Nanobody design against a DUF4178 domain-containing protein

The target is a DUF4178 domain-containing protein from Bacteria division TA06.

Target sequence: MTRLILSLVEPDTLWANYWFGSALPDTYPIEHAWLYEQEMFLRDTIDVPEGYAAYGTYIRISEGPGTYGLELYYAGAFLGRDTIEVGGWMLPSLELPVR

Starting nanobody, numbered sequentially along the chain: QVQLQESGGGLVQAGGSLRLSCAASGTIISTAMVGWYRQAPGKERELVAGIFPFGSTEYADSVKSRFTISRDNAKNTVYLQMNSLKPEDTAVYYCAALDVLRGNTHYWGQGTQVTVSS

Predicted complex (target, then binder):
Amino acid sequence: MTRLILSLVEPDTLWANYWFGSALPDTYPIEHAWLYEQEMFLRDTIDVPEGYAAYGTYIRISEGPGTYGLELYYAGAFLGRDTIEVGGWMLPSLELPVR
Amino acid sequence: QVQLQESGGGLVQAGGSLRLSCAASGTIISTAMVGWYRQAPGKERELVAGIFPFGSTEYADSVKSRFTISRDNAKNTVYLQMNSLKPEDTAVYYCAALDVLRGNTHYWGQGTQVTVSS
Repeated sequence: MTRLILSLVEPDTLWANYWFGSALPDTYPIEHAWLYEQEMFLRDTIDVPEGYAAYGTYIRISEGPGTYGLELYYAGAFLGRDTIEVGGWMLPSLELPVR
Repeated sequence: QVQLQESGGGLVQAGGSLRLSCAASGTIISTAMVGWYRQAPGKERELVAGIFPFGSTEYADSVKSRFTISRDNAKNTVYLQMNSLKPEDTAVYYCAALDVLRGNTHYWGQGTQVTVSS
């Protein structure tokens, strides 16, 4: 697993998209640790199915403007990280179920 | 029903060029993750190039500067332009798409053979 990108999708959604280097040989529980200003505010583990070569997820922007990040882990091993700056403009804050 | 159809493979001499196409039907490719993978005999299927939903691209080190991935949203098609081909590029090339907006459903095409002769 090597390539993760965060994208800001108007008006208030962060998409996380990443590639695996090859199709997964099994179902992998991938841990998603979401960060705001370098502090984790959300942790979720998602089973990525066998045969997948990519995955995506998203969250609503809930902590206001600042630096958001995502770190990915499998079985405690770090897979990758990306960060994105959400501008100084105040975005609507809505509570949504975490995936 | 989403289908991915690869085309453009074939036999080419080393140093030559090919353009692969991955035409999608039954979905909108413009917001999908789309990647080209290749599998040589006896090897695992490996990522060659990918395009993210918002246009960022990634390349395997082995093809960087020689291959270019692009997307034509009007034709719902993703291309892989392969230049300066080498015998080690010989493989079956697969298109893969992940439809993030429709439940993270992942699709594979059937593959197209690329053979680069010395």

All structures and binding outcomes here are computed predictions, and none comes from an experiment.

1. The first trial puts tryptophan in place of Phe54, in the binder's CDR2. Predicted affinity is essentially unchanged. Either ring lies against the target's strand residues Ser7, Val9 and Trp15, so the larger one finds no new partner, while a few contacts elsewhere are lost. The starting design remains the parent, the design on which the next swaps are made.

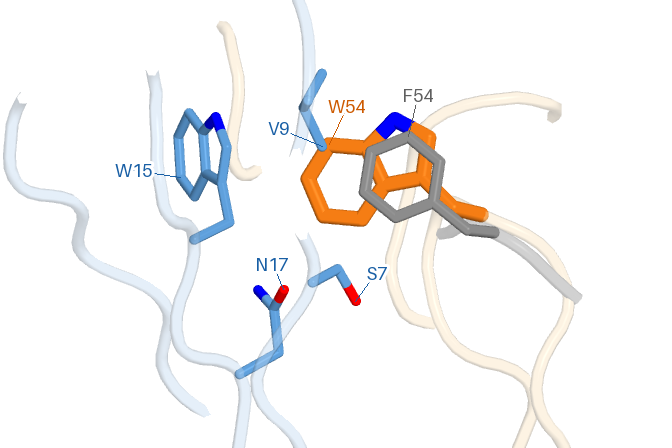
Tryptophan (new, orange) in place of Phe54 (old, gray), with target Ser7, Val9 and Trp15 in blue. Dashes in these pictures mark polar contacts in a single prediction; the description keeps to bonds found in a majority of the models.

2. CDR3 takes isoleucine in place of Leu101 and tryptophan in place of His106. Predicted affinity falls sharply. In the parent, Leu101 rests on target Trp15, while His106 contacts target Tyr52 and hydrogen-bonds to the backbone of target Ala53. The variant cannot be placed reliably on the target, and neither swap can be blamed alone.

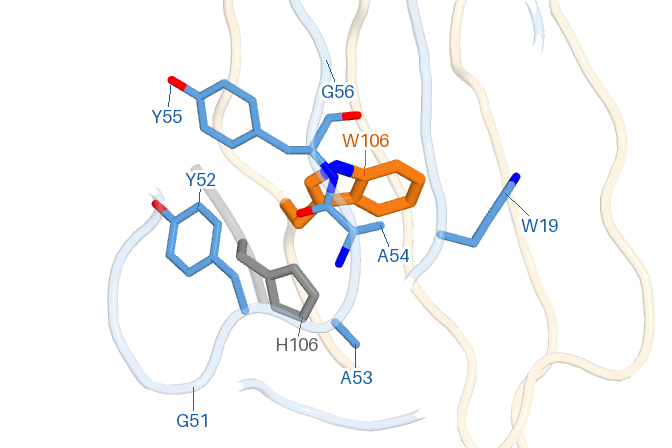
Tryptophan in place of His106, near target Tyr52, Ala53 and Ala54.

3. Isoleucine goes in place of both Met33 in CDR1 and Leu98 in CDR3. The calculation strongly disfavors the pair. Met33 spans target Asn17, Tyr18, Trp19 and Ala54, and Leu98 covers target Tyr52, Ala54 and Tyr55. Isoleucine branches close to the backbone and may fit one or both sites poorly, but there is no dependable model of the complex to show this.

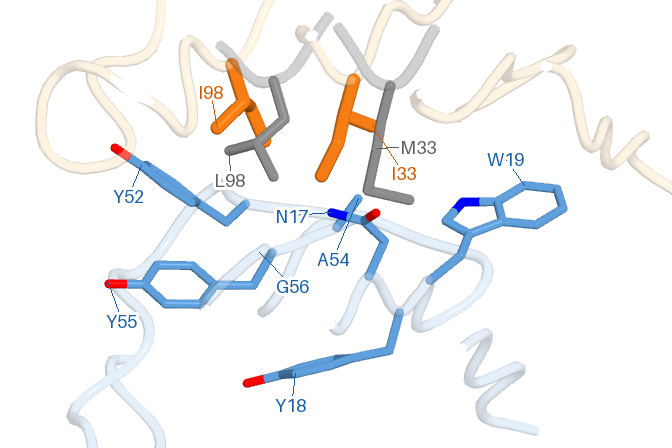
Isoleucine in place of Met33 and Leu98, with target Asn17, Trp19, Ala54 and Tyr55.

4. Next come threonine in place of Ser56 in CDR2 and tyrosine in place of Asn104 in CDR3. Predicted affinity rises. Binder residue 56 only grazes target Ile5, before and after. Tyr104 keeps the backbone hydrogen bond to target Tyr52 and gives up the bond to target Gly56, but extends its packing from target Tyr55 and Gly56 to Thr57. The broader contact may explain the gain, and both swaps enter the new parent.

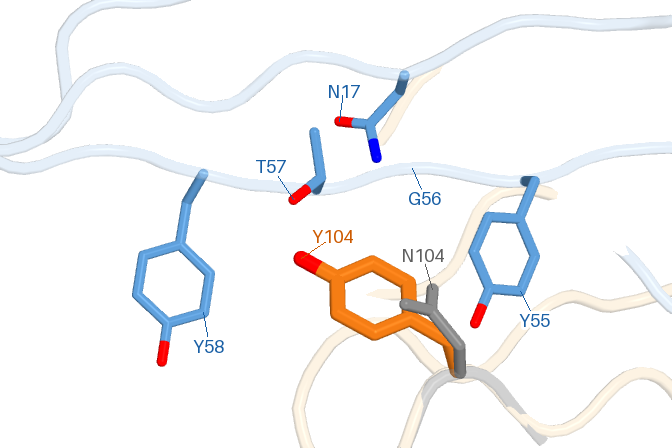
Tyrosine in place of Asn104, beside target Tyr55, Gly56 and Thr57.

5. This trial combines serine in place of Gly50 in CDR2 with aspartate in place of Thr105 in CDR3. Predicted affinity is much lower. Gly50 only brushes target Trp19, as Thr105 does target Tyr52, and the variant's position is uncertain, so contacts explain little. Crowding at position 50 and the added charge are both possible causes.

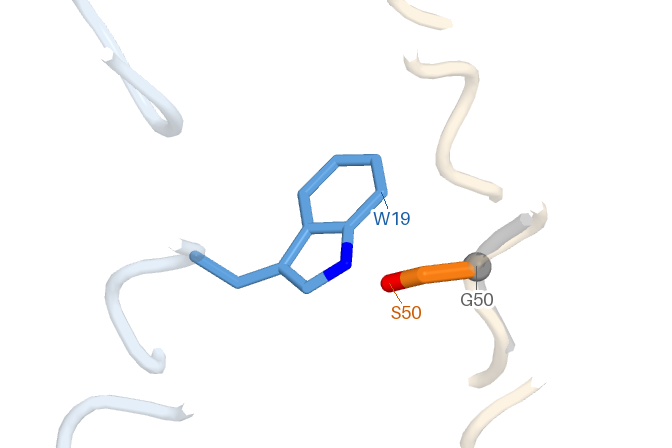
Serine in place of Gly50, overlaid on the parent's pose beside target Trp19.

6. With tyrosine in place of Met33 as the only swap, predicted affinity falls steeply. No convincing bound arrangement emerges. Methionine's flexible, unbranched chain probably follows the target's strand surface around Asn17, Trp19 and Ala54 in a way that a rigid ring cannot.

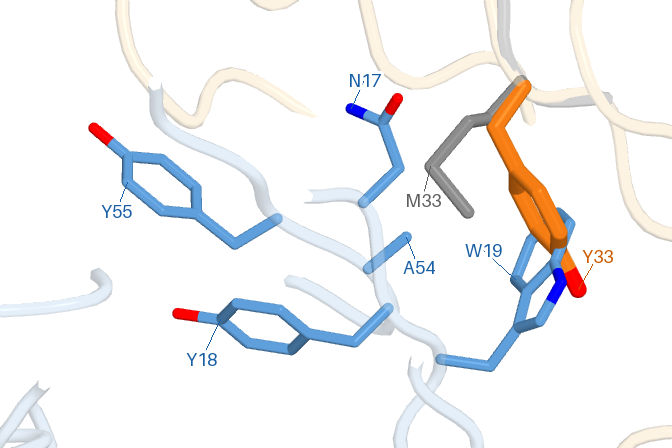
Tyrosine in place of Met33, overlaid on the parent's pose with target Asn17, Tyr18, Trp19 and Ala54.

7. Asparagine returns in place of Tyr104, while binder Thr56 stays. Predicted affinity is lower. The hydrogen bond to the backbone of target Gly56 comes back, but packing shrinks from target Tyr55, Gly56 and Thr57 to Tyr55 alone. This isolates the tyrosine as a contributor in trial 4, and the parent keeps it.

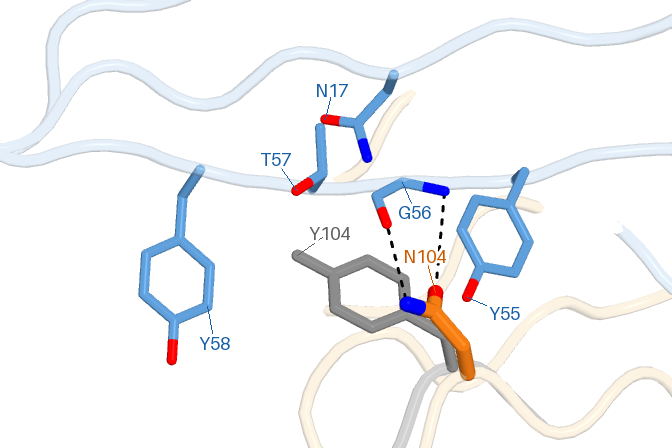
Asparagine in place of Tyr104, beside target Tyr55, Gly56 and Thr57.

8. CDR3 receives leucine in place of Val100. The swap is strongly disfavored by the calculation. Valine touches target Trp15, and leucine touches both Trp15 and Asn17, so the contacts do not explain the loss. Reaching more of the target does not necessarily mean fitting it better.

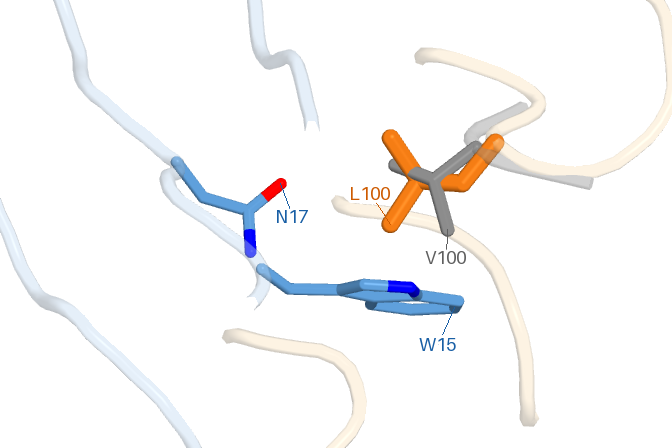
Leucine in place of Val100, with target Trp15 and Asn17.

9. Lysine in place of His106 gives a far lower predicted affinity. In the current parent, the histidine lies against target Tyr52, Ala53 and Ala54 and hydrogen-bonds to the Ala53 backbone. The variant has no trustworthy placement, but a flexible, charged chain is plausibly a poor substitute for a flat ring on this patch.

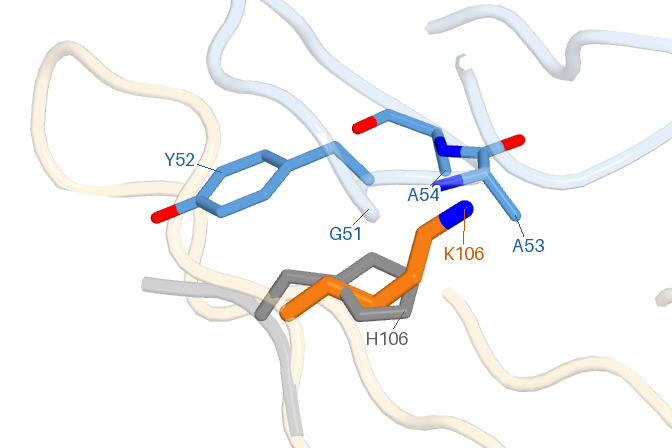
Lysine in place of His106, overlaid on the parent's pose near target Tyr52, Ala53 and Ala54.

10. CDR2 takes leucine in place of Pro53. Predicted affinity is higher. Leucine keeps the contacts with target Trp15 and Asn17 and adds a backbone hydrogen bond to Asn17. Proline has no backbone NH to donate, so freeing that group may be the benefit. Elsewhere, binder Tyr37 gains contact with target Ser22, and binder Leu47 with target Arg3 and Gly21, while Leu101 leaves target Trp15 and Tyr104 leaves target Thr57. This variant becomes the parent.

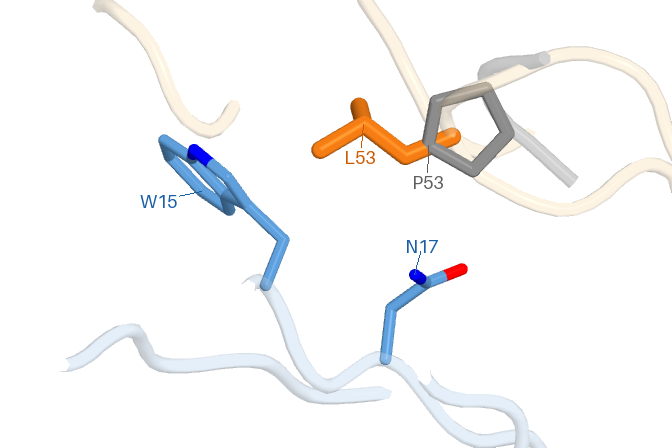
Leucine in place of Pro53, with target Trp15 and Asn17.

11. Asparagine in place of Gly50 is paired with serine in place of Leu98. Predicted affinity falls a long way, and the modelled complex is unreliable. Small, polar serine probably cannot reproduce leucine's packing against target Tyr52, Ala54 and Tyr55, and asparagine may crowd target Trp19. The trial cannot separate these possibilities.

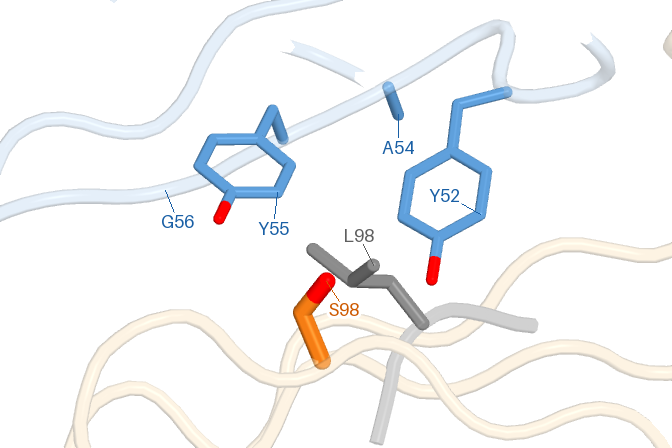
Serine in place of Leu98, near target Tyr52, Ala54 and Tyr55.

12. The swaps are aspartate in place of Tyr59 in CDR2 and leucine in place of Ala96 in CDR3. Together they are disfavored by the calculation. Leu96 presses against target Trp19, which alanine hardly reaches, and other CDR3 contacts appear. However, Asp59 loses the backbone hydrogen bond to target Arg3, and binder Met33 loses target Tyr18 and Ala54. These losses may outweigh the gains, though either swap could be responsible.

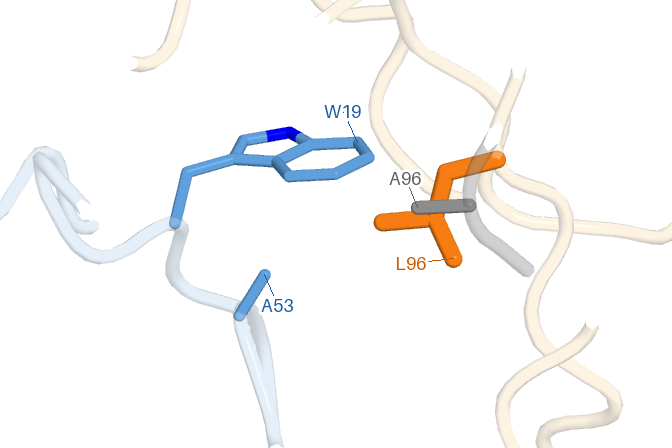
Leucine in place of Ala96, with target Trp19 and Ala53.

13. CDR3 now takes asparagine in place of Tyr104 and leucine in place of His106. Predicted affinity is far lower. Asn104 still covers target Tyr55 and Gly56 and adds a hydrogen bond to the Gly56 backbone. Leu106 touches only target Tyr52, losing the packing against target Ala53 and the hydrogen bonds to both. The contacts make position 106 the likelier cause.

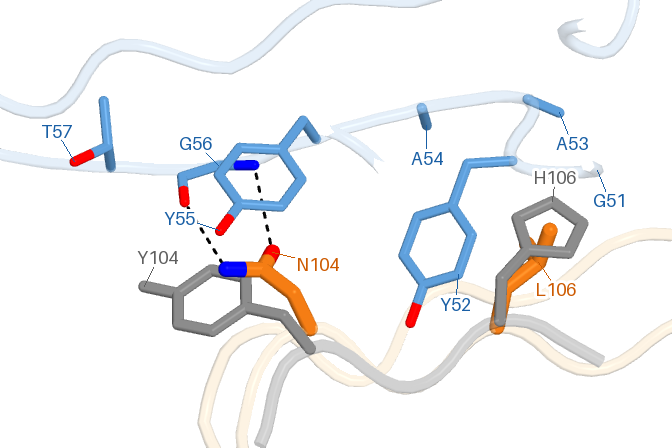
Asparagine in place of Tyr104 and leucine in place of His106, with target Tyr52, Ala53, Tyr55 and Gly56.

14. Isoleucine goes in place of His106 on its own. The calculation heavily disfavors it and finds no well-defined binding mode. Because this is a single swap, it strengthens the inference that a branched aliphatic chain cannot replace the ring against target Tyr52 and Ala53. Hydrophobicity alone seems insufficient here.

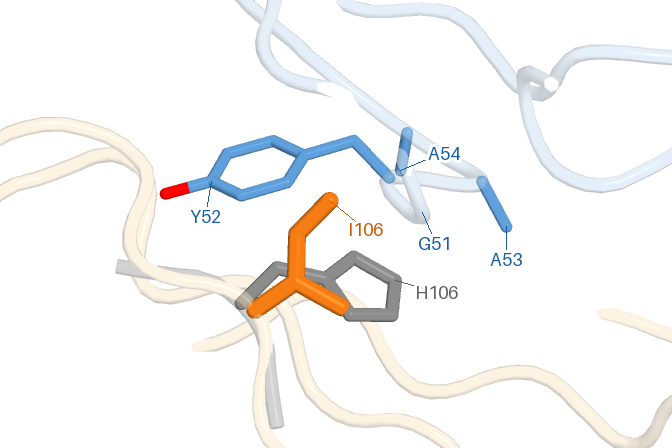
Isoleucine in place of His106, overlaid on the parent's pose near target Tyr52 and Ala53.

15. Asparagine in place of Tyr104 now accompanies phenylalanine in place of His106. Predicted affinity rises. Phe106 lacks histidine's hydrogen bond to target Ala53, but keeps the backbone bond to target Tyr52 and lies across Tyr52, Ala53 and Ala54. Asn104 hydrogen-bonds to target Tyr55 and the Gly56 backbone, and binder Arg45 replaces Glu44 in bonding to target Ser22. The variant differs from that of trial 13 only at position 106, so phenylalanine is clearly favored over leucine, probably for its flat ring. Whether Asn104 helps here is unresolved. Both swaps are carried forward.

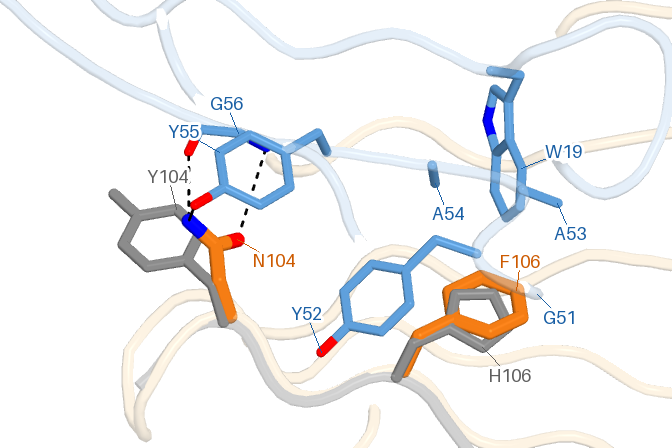
Phenylalanine in place of His106 and asparagine in place of Tyr104, with target Tyr52 through Gly56.

16. Lysine in place of Tyr59 leaves predicted affinity about level. Both residues hydrogen-bond to target Arg3 through their backbone, which may be why this change of side chain matters little. The bond is not assured, however, since the Asp59 variant of trial 12 lacks it. The parent stays as it is.

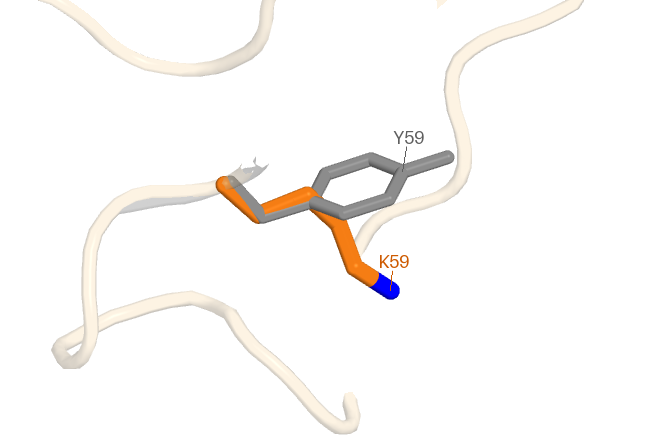
Lysine in place of Tyr59 on the binder.

The best design is the one from trial 15, with threonine in place of Ser56, leucine in place of Pro53 and phenylalanine in place of His106. Position 104 is back to its original asparagine. Predicted affinity is far higher than at the start, and the interface is modelled with confidence.

Final sequence: QVQLQESGGGLVQAGGSLRLSCAASGTIISTAMVGWYRQAPGKERELVAGIFLFGTTEYADSVKSRFTISRDNAKNTVYLQMNSLKPEDTAVYYCAALDVLRGNTFYWGQGTQVTVSS

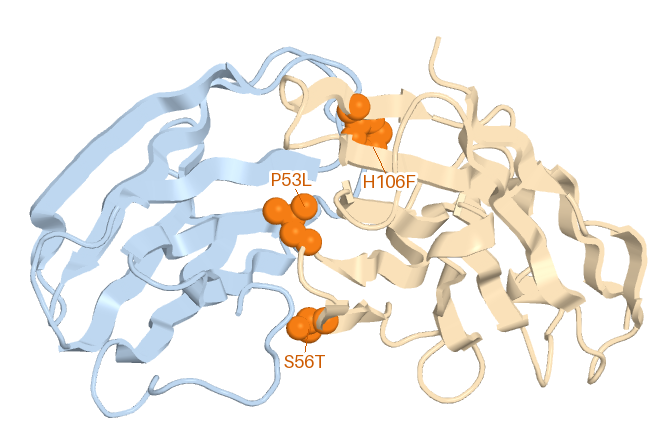
The final complex, with the target pale blue, the binder pale orange and side chains that differ from the start as orange spheres.

The predictions favor a binder that covers the target's strands with closely fitting nonpolar side chains. Flexible Met33 and aromatic Phe52 meet target Asn17 and Trp19, while Leu53, compact Val100 and an aromatic residue at 54 surround target Trp15. Position 53 also seems to benefit from a backbone able to bond to target Asn17. Framework Tyr37 and Leu47 hold target Trp19 and the loop after it, and acidic Glu58 forms a salt bridge with target Arg3.

Along target Tyr52 to Gly56, the favored binder has leucine at 98 and a modest flat ring at 106, phenylalanine in the best design. Position 104 can be tyrosine or asparagine, with tyrosine preferred in the one direct comparison, alongside His106. The calculation argues against lysine or branched aliphatic chains at 106, tyrosine at 33 and leucine at 100. Replacing Gly50 or Leu98, or putting tryptophan at 106, is also disfavored, though that evidence comes only from paired swaps.